The target is the small ribosomal subunit protein bS6 from Dictyoglomus turgidum. Its site consists mostly of β-strands, where hydrophobic and aromatic residues lie among charged ones, together with adjoining loops.

Target sequence: MRKYEIMCLISPELSEEDFKTLYEGIQQDIQNLGGEVQNVDVWGKRTLAYPVKKFTEGYYVVMNFLFPQTQLPEFERRLKLREKLLRYMITLLEKEE

Starting antibody Fv: VH: EVQLVESGGGLVQPGGSLRLSCAASGFTSKYPIMNWVRQAPGKGLEWVGQIQFFFSDYTTHYAESVKGRFTISRDDSKNSLYLQMNSLKTEDTAVYYCARLDLSSKYYPLYWGQGTTVTVSS VL: DIVMTQTPLSLSVTPGQPASISCKSSQSLVDSMGVNQLNWVLQKPGQSPQRLIYEASKRDSGVPDRFSGSGSGTDFTLKISRVEAEDVGVYYCMQSLDGWTFGQGTKLEIK

Predicted structure:
């Protein structure tokens, strides 16, 4: 089990309720693949302070979780199937040895 | 704790090239938008450009005065920001600051380095 | 390009007195979420710049409440209710709607 963080950019087209359903589904995928969600930081719908028309608005959520490294390929496979999950970035939080 | 350190400044002749670096340390945020800002001797602040993070495909934007001559890049694995300056002119003489905008849910702090000096002179 | 115009370019203030700096942009700084993308930045003598105010009126962490920002659209004001010796430096307004653009700066001195 290693510590990871995922940042998700989710379509601004979704309602607040559908946004919540989507990121709760991601939490369920983490749990179903043997992980444990440690923290969910919901940023909500926002404009970032930079001039990028493609991503000037969207829903953002950041999750910290414990996860078996061997299951990352399957987790990412599931993430890529989510049409309204526009972008994501998974970062290993443990120090390199 | 958190630190931005610019390096690579120096004396260069007009038409020359120089590469500046900005090394970040101590930051916990993983979503920085990085900027370069310069200040000519006795003058005000002038934005040079910025580079977006991963979600915006590292899109760059430049001030008109440097377009085509300067290139911003970053290496997230090294927590480093770069400014490649080509076809340098005397009006590019300045202290160059890197500025880091950390994204978060409620507050996006803005950090500045101490600057590195570029002198473009014959 | 968005042009930022500051007035005055220089201020000399008796300690304890208020100060006010005006900033005008060539176009509206309101973004798609209704937020004014206007910042105030202070550069103290011999130091790197530091942001004081973002989104026109929000203070950065650690900025004293004697600093206040106001305005919207194209007209913005920074006020210092009681100027202190540590407030000397050059104040810049900065738009962050489309890249960054600084005003010319306002030098604040104690007389």
């Amino acid at each position: 089990m290693r510590k990871y963080e995922i940042m998700c950019l989710i379509s601004p087209e979704l309602s607040e309720e559908d946004f919540k359903t989507l990121y709760e589904g991601i939490q369920q995928d983490i749990q179903n693949l043997g992980g444990e969600v440690q923290n969910v930081d919901v940023w909500g719908k926002r404009t970032l302070a930079y001039p990028v028309k493609k991503f000037t608005e969207g829903y953002y959520v950041v999750m910290n979780f414990l996860f078996p490294q061997t299951q990352l390929p399957e987790f990412e496979r599931r993430l890529k199937l989510r049409e309204k999950l526009l972008r994501y970035m998974i970062t290993l939080l443990e120090k390199e040895e | 704790e958190v630190q931005l350190v610019e390096s690579g400044g120096g004396l260069v002749q007009p038409g020359g090239s120089l590469r500046l670096s900005c090394a970040a340390s101590g930051f916990t945020s993983k979503y920085p938008i990085m900027n370069w800002v310069r200040q000519a001797p006795g003058k005000g602040l002038e934005w040079v450009g910025q580079i977006q993070f991963f979600f915006s495909d590292y899109t760059t934007h430049y001030a008109e005065s440097v377009k085509g001559r300067f290139t911003i890049s970053r290496d997230d694995s090294k927590n480093s920001l770069y400014l490649q300056m080509n076809s340098l002119k005397t009006e590019d003489t300045a202290v160059y600051y890197c500025a880091r905008l950390d994204l978060s849910s409620k507050y996006y702090p803005l950090y500045w380095g101490q600057g590195t000096t570029v002198t473009v002179s014959s | 390009d968005i042009v930022m115009t500051q007035t005055p370019l220089s201020l000399s203030v008796t300690p304890g007195q208020p100060a006010s700096i005006s900033c005008k942009s060539s176009q509206s700084l309101v973004d798609s979420m209704g937020v004014n993308q206007l910042n105030w930045v202070l550069q103290k003598p011999g130091q790197s710049p530091q942001r004081l105010i973002y989104e026109a009126s929000k203070r950065d962490s650690g900025v004293p409440d004697r600093f206040s920002g106001s305005g919207s659209g194209t007209d913005f004001t920074l006020k210092i209710s009681r100027v202190e010796a540590e407030d000397v430096g050059v104040y810049y307004c900065m738009q962050s709607l489309d890249g960054w653009t600084f005003g010319q700066g306002t030098k604040l001195e104690i007389k």

All structures and outcomes here are computed rather than measured, with binding predicted from how a model scores the interface. Residues are numbered sequentially along each chain, not by an antibody scheme.

In the starting design, CDR-H1 and CDR-H2 cover the area around target M7 and M89, CDR-H3 meets target W43 and R46, and CDR-L1 lies by target T47 and E57. Each step mutates the reference, meaning the best design so far, and is compared with it.

## Step 1: heavy-chain D57Q + S105F

Heavy-chain D57 forms a salt bridge with target R87, while heavy-chain S105 rests on target W43 and has a backbone hydrogen bond to R46. With D57Q + S105F, the design ranks worse. The model cannot place this variant reliably, so the lost charge and the added bulk are only candidate causes.

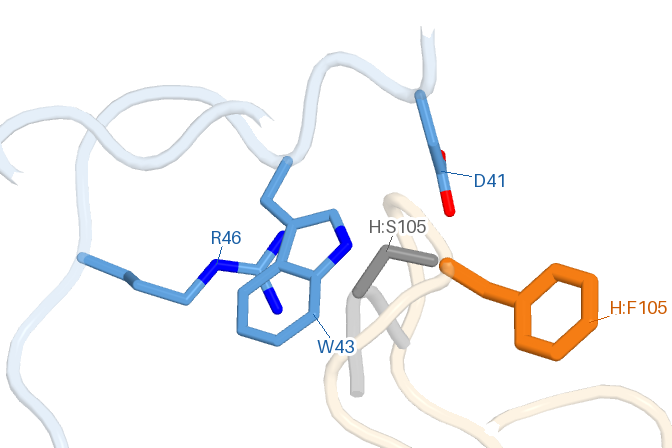
Heavy-chain S105F near target D41, W43 and R46, with the old side chain gray, the new one orange and target residues blue. Here and below, any dashes link polar atoms that lie close in one sampled model; the text goes by what most predictions agree on, which may be fewer bonds.

## Step 2: heavy-chain I33L + F53L, light-chain S32N

Heavy-chain I33 has no stable target contact, heavy-chain F53 lies against target M7, and light-chain S32 grazes target T47 and E57. Computed binding goes down when all three change. The resulting pose is uncertain, though removing the ring beside target M7 may contribute.

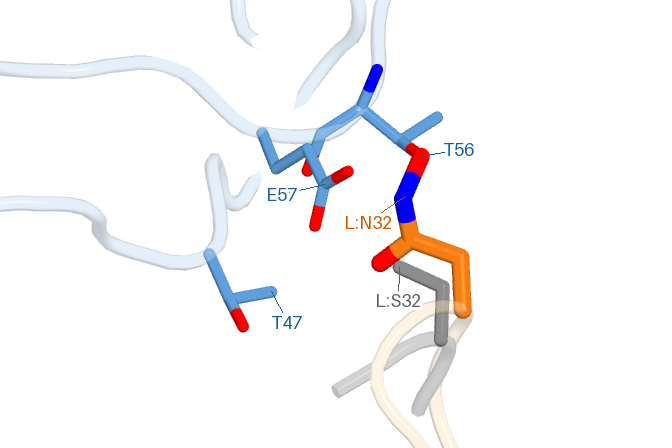
Light-chain S32N beside target T47, T56 and E57.

## Step 3: heavy-chain F55Y + S104W, light-chain D98W

Heavy-chain F55 sits among target M7, C8, L9, Y60, R87, Y88 and M89. Heavy-chain S104 has a backbone hydrogen bond to target R46, and light-chain D98 has no lasting contact. The combination brings a large predicted loss. No dependable pose emerges, but every mutation enlarges a side chain, so crowding is plausible.

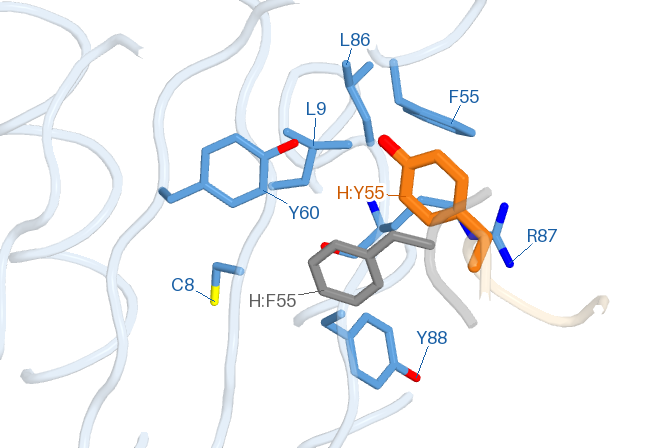
Heavy-chain F55Y, overlaid on the earlier pose, near target L9, Y60, R87 and Y88.

## Step 4: heavy-chain K30R + Q52F

Heavy-chain K30 in CDR-H1 touches target T91 and L93, and heavy-chain Q52 in CDR-H2 touches target Y50. The double mutant is superior by the score and replaces the starting design as the reference.

The arginine forms a salt bridge with target E5 while staying against L93, and the phenylalanine meets target A49. Heavy-chain Y31 gains contact with target W43, although heavy-chain F53, F54 and F55 each lose an interaction. Arginine's longer reach toward an acidic partner may explain the gain, but neither mutation is tested alone.

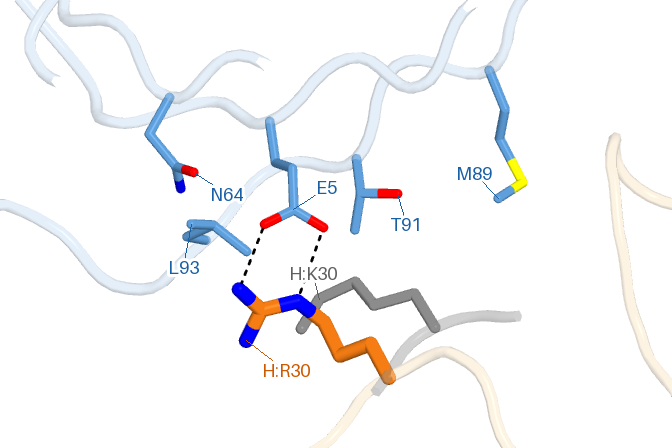
Heavy-chain K30R with target E5, T91 and L93.

## Step 5: heavy-chain S105L

In this reference, heavy-chain S105 hydrogen-bonds to target D41 and lies against W43. Leucine in its place ranks far worse. It holds no stable contact with the target, which suggests that this CDR-H3 position needs a small polar side chain: leucine takes more room and has no hydroxyl to offer the aspartate.

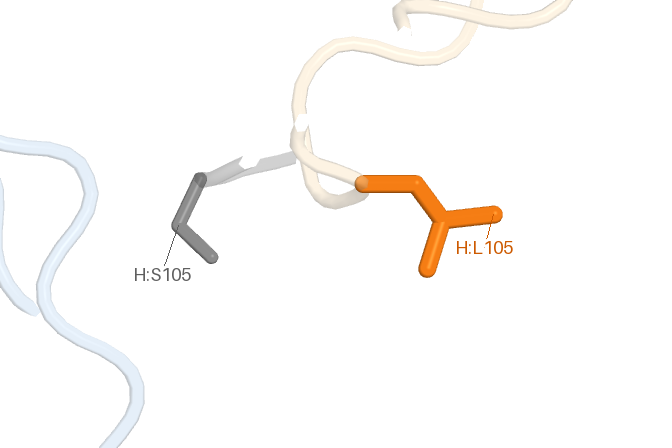
Heavy-chain S105L, with the old binder overlaid on the new pose.

## Step 6: heavy-chain S56F

Heavy-chain S56 in CDR-H2 only brushes target M89. Computed binding goes up with S56F, and the mutation is carried forward.

The ring settles against target L48, T56 and Y60. Heavy-chain F53 and F54 regain target M7 and M89 respectively, and heavy-chain F55 recovers its backbone hydrogen bond to target R87 while giving up Y60. The likely benefit is that phenylalanine covers nonpolar surface beyond serine's reach.

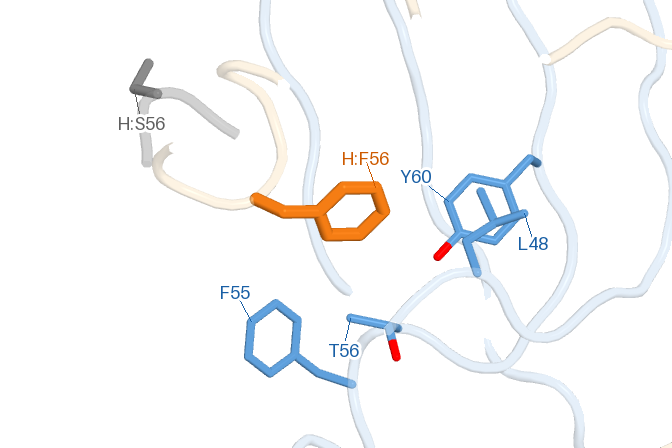
Heavy-chain S56F near target L48, T56 and Y60, with the old binder overlaid on the new pose.

## Step 7: heavy-chain F56L + S104I, light-chain D98W

Heavy-chain F56 covers target L48, T56 and Y60, heavy-chain S104 has its backbone bond to target R46, and light-chain D98 touches target P51. The variant is inferior by the score.

Leucine keeps only target L48, isoleucine loses the backbone bond, and tryptophan lies on target Y50 and P51. The heavy-chain losses appear to outweigh whatever the tryptophan adds.

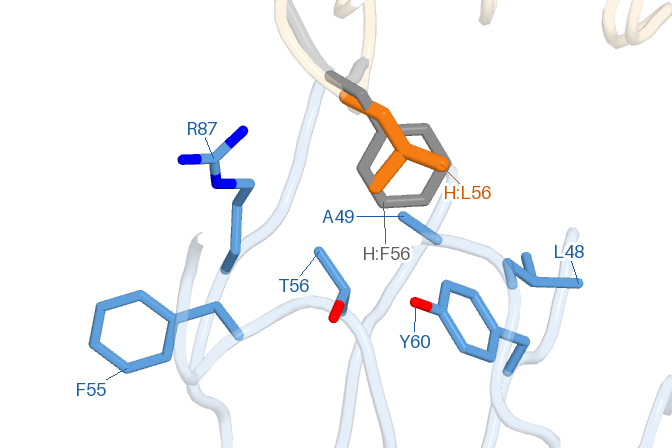
Heavy-chain F56L among target L48, A49, T56 and Y60.

## Step 8: heavy-chain F55Q, light-chain M33E

Heavy-chain F55 contacts target M7, L9, R87, Y88 and M89, while light-chain M33 runs along target K45 and R46. Replacing both sends computed binding sharply down.

Glutamine retains the backbone bond to target R87 but loses Y88 and M89, and the glutamate ends up close to target E57. A polar amide on a largely hydrophobic patch and repulsion between like charges could both be costly.

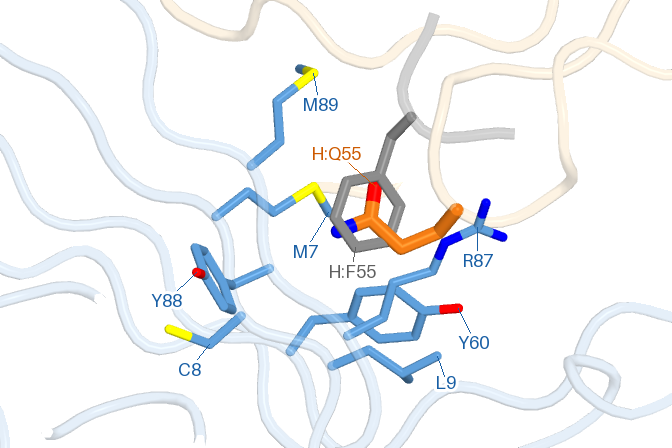
Heavy-chain F55Q with target M7, L9, R87, Y88 and M89.

## Step 9: heavy-chain Y31V + F55H + D57L

Heavy-chain Y31 hydrogen-bonds to target E5 and lies across M7, W43 and V62. Heavy-chain F55 occupies its hydrophobic patch, and heavy-chain D57 pairs with target R87. This triple mutant ranks far worse. Its placement is unresolved, perhaps because a hydroxyl, a charge and considerable nonpolar surface disappear together.

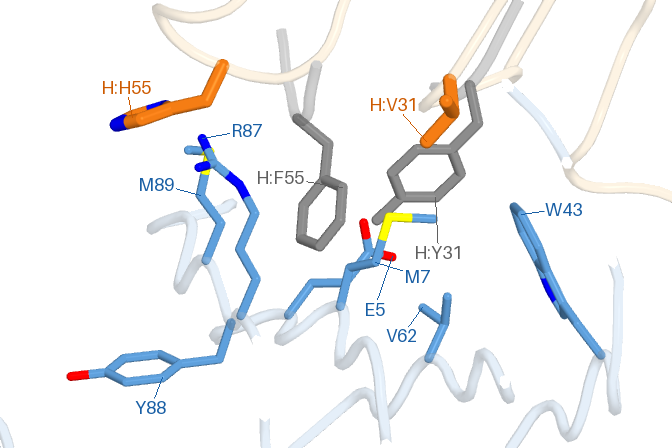
Heavy-chain Y31V + F55H, overlaid on the earlier pose, near target E5, M7, W43 and R87.

## Step 10: light-chain S32L

Light-chain S32 in CDR-L1 now hydrogen-bonds to target T47 and E57. Changing it to leucine gives a predicted loss. The new side chain merely skims those residues and cannot form either bond, so this polar edge of the site seems to suit a small hydroxyl better than added hydrocarbon.

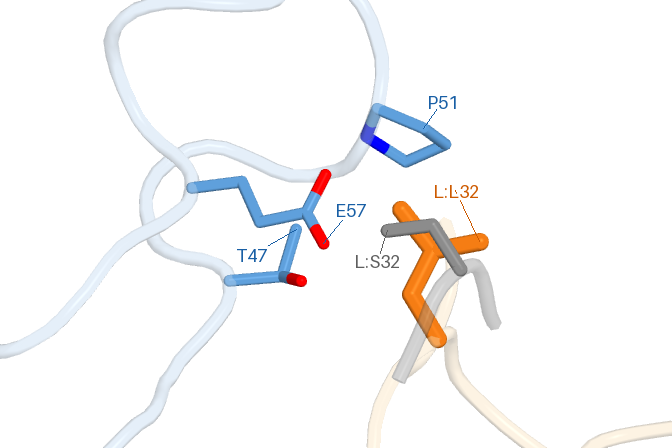
Light-chain S32L beside target T47, P51 and E57.

## Step 11: heavy-chain Y31S + S104T

Heavy-chain Y31 spans target E5, M7, W43 and V62, and heavy-chain S104 makes the backbone bond to target R46. The mutated pair ranks worse than the reference.

The new serine reaches only target M7, and threonine sits loosely by target W43 and R46 without the bond. Serine is probably too short to stand in for tyrosine, and threonine's branching may disturb CDR-H3, as isoleucine's may in step 7.

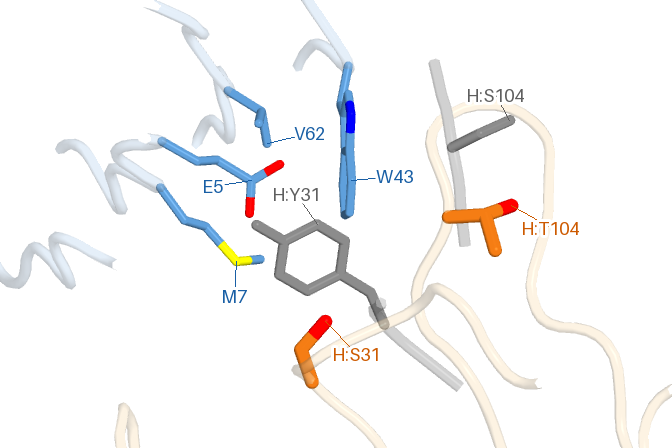
Heavy-chain Y31S + S104T with target E5, M7, W43 and V62.

## Step 12: heavy-chain I33W + F55L

Heavy-chain I33 makes a glancing contact with target L48, and heavy-chain F55 extends across its patch to target L9. By the score, I33W + F55L is inferior.

Tryptophan picks up target A49, while leucine preserves the phenylalanine's contacts apart from target L9. Leucine may fill the patch less completely, although a cost from the bulky tryptophan cannot be excluded.

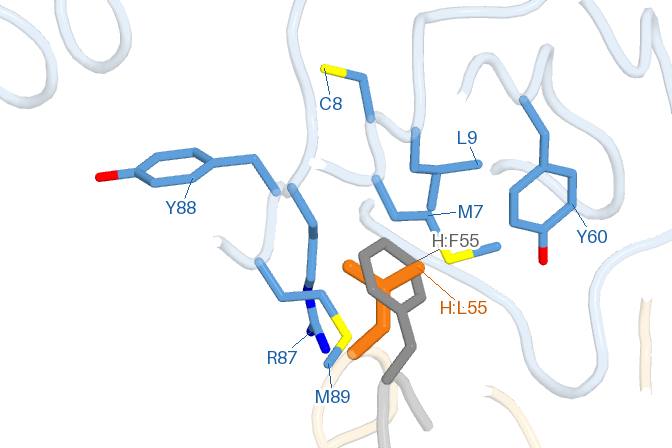
Heavy-chain F55L among target M7, L9, R87, Y88 and M89.

## Step 13: heavy-chain Y31A + I33M + F56Y

Heavy-chain Y31 bonds to target E5 and covers the nearby strands, heavy-chain I33 grazes target L48, and heavy-chain F56 rests on target L48, T56 and Y60. The predicted loss is large. No trustworthy pose shows why. Truncating the tyrosine is a reasonable suspect given step 11, but the other mutations may also matter.

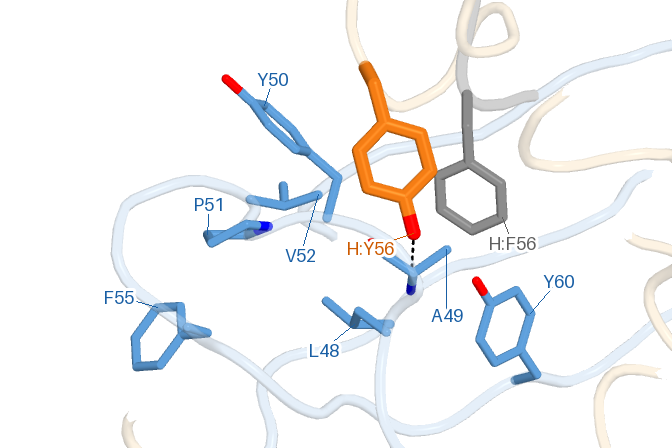
Heavy-chain F56Y near target L48, A49, Y50 and Y60.

## Step 14: heavy-chain F55M + F56T + S105V

Together, heavy-chain F55 and F56 cover the surface from target M89 to L48, while heavy-chain S105 bonds to target D41. Computed binding falls steeply with these mutations. The model settles on no clear arrangement. Losing both rings and the hydroxyl is a likely cause, though their shares cannot be separated.

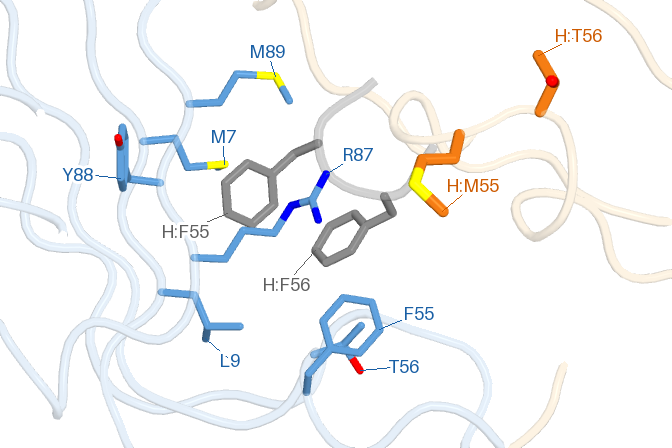
Heavy-chain F55M + F56T, overlaid on the earlier pose, near target M7, L9, T56 and R87.

## Step 15: heavy-chain L103T

Heavy-chain L103 in CDR-H3 nestles against target W43 and L48. On its own, L103T ranks far worse. The new contacts cannot be read with confidence, but the shorter, more polar threonine presumably fails to bridge these hydrophobic side chains.

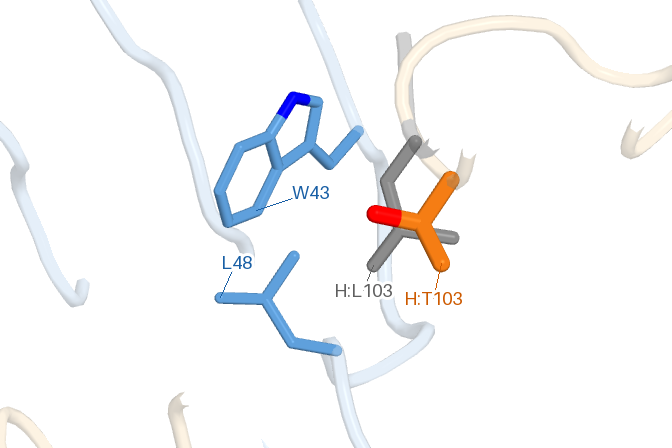
Heavy-chain L103T with target W43 and L48.

## Step 16: heavy-chain F52Q, light-chain M33L + Q37R

Heavy-chain F52, here returned to its starting glutamine, touches target L48 and A49. Light-chain M33 lies along target K45 and R46, and light-chain Q37 has no persistent contact. The result is a predicted gain, and all three mutations enter the reference.

The glutamine hydrogen-bonds to the backbone of target L48 and keeps A49. Leucine adds target E57 to the methionine's contacts, while arginine only brushes target T47. The new bond and extra packing may both help, but neither is isolated. Since swaps in both directions at heavy-chain position 52 accompany gains, its preference remains unsettled.

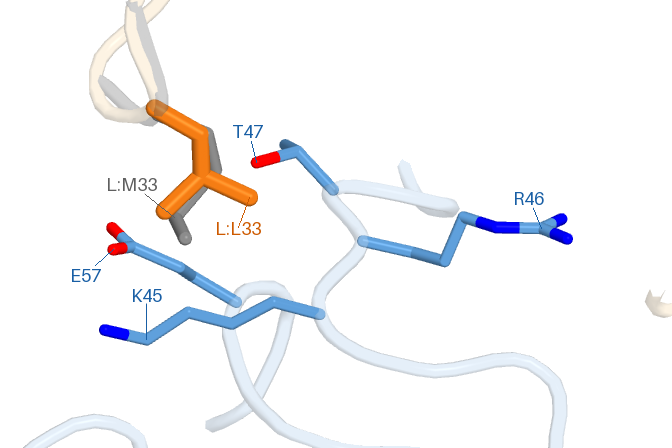
Light-chain M33L beside target K45, R46, T47 and E57.

## Step 17: heavy-chain F53V + D57Q, light-chain S32E

Heavy-chain F53 touches target M7, heavy-chain D57 forms the salt bridge with target R87, and light-chain S32 hydrogen-bonds to target E57. The variant is far inferior by the score.

None of these interactions survives. Valine is probably too short, glutamine lacks the charge to pair with arginine, and the glutamate may be repelled by target E57.

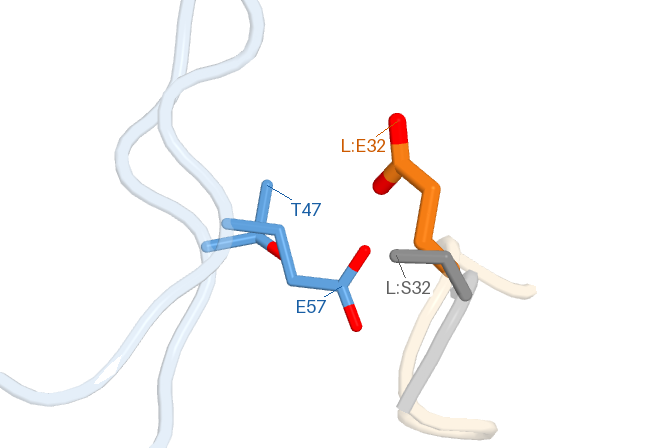
Light-chain S32E near target T47 and E57.

## Step 18: heavy-chain F55L + Y107S

Heavy-chain F55 contacts target M7, L9, Y60, R87, Y88 and M89, whereas heavy-chain Y107 has no regular target partner. Mutating both produces a large predicted loss.

Leucine loses target L9, Y60 and M89, and heavy-chain S104 and S105 lose hydrogen bonds to target R46 and D41. The drop exceeds that of step 12, which also includes F55L, so the tyrosine may support the shape of CDR-H3. That inference is tentative because the references and companion mutations differ.

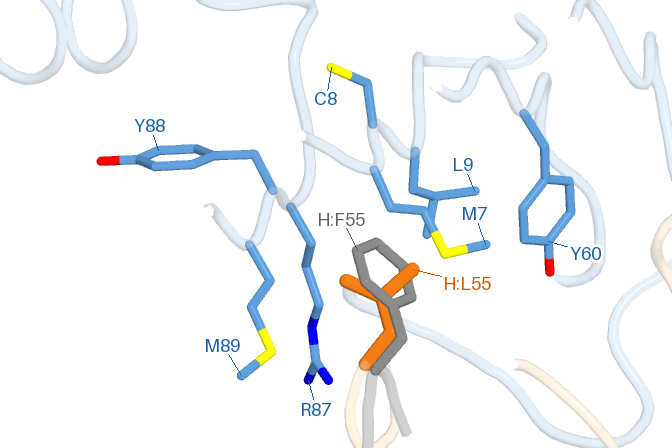
Heavy-chain F55L with target M7, L9, Y60, R87 and M89.

## The best design and what the target favors

The design from step 16 is the best overall and ranks far better than the start. It carries heavy-chain K30R + S56F and light-chain M33L + Q37R, and its interface is predicted with confidence.

Final sequence: VH: EVQLVESGGGLVQPGGSLRLSCAASGFTSRYPIMNWVRQAPGKGLEWVGQIQFFFFDYTTHYAESVKGRFTISRDDSKNSLYLQMNSLKTEDTAVYYCARLDLSSKYYPLYWGQGTTVTVSS VL: DIVMTQTPLSLSVTPGQPASISCKSSQSLVDSLGVNRLNWVLQKPGQSPQRLIYEASKRDSGVPDRFSGSGSGTDFTLKISRVEAEDVGVYYCMQSLDGWTFGQGTKLEIK

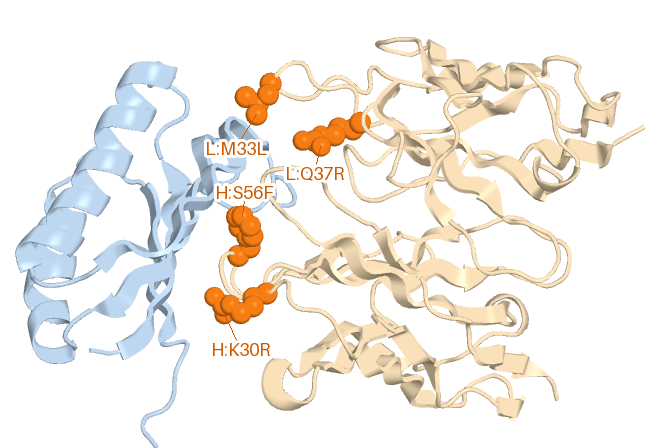
The whole final complex, with the target pale blue, the binder pale orange and side chains that differ from the start as orange spheres.

The predictions favor a hydrophobic center supplied by the heavy chain: F55 on the patch around target M7, L9 and M89, F56 against target L48 and Y60, L103 across target W43 and L48, and Y31 covering target M7 and W43 while bonding to target E5. Single mutations support heavy-chain F56 and L103. The evidence for heavy-chain Y31 and F55 is consistent but comes only from combinations.

Around that center, they favor matched polar partners. Heavy-chain R30 pairs with target E5 and heavy-chain D57 with target R87, though neither is tested alone. Serine suits heavy-chain position 105 by target D41 and light-chain position 32 by target E57, and probably heavy-chain position 104 by target R46. Light-chain position 33 appears to suit an uncharged, nonpolar side chain.

The changes to avoid, on these predictions, are shrinking the central side chains or making them polar, replacing those serines with bulkier residues, and placing an acidic group beside target E57.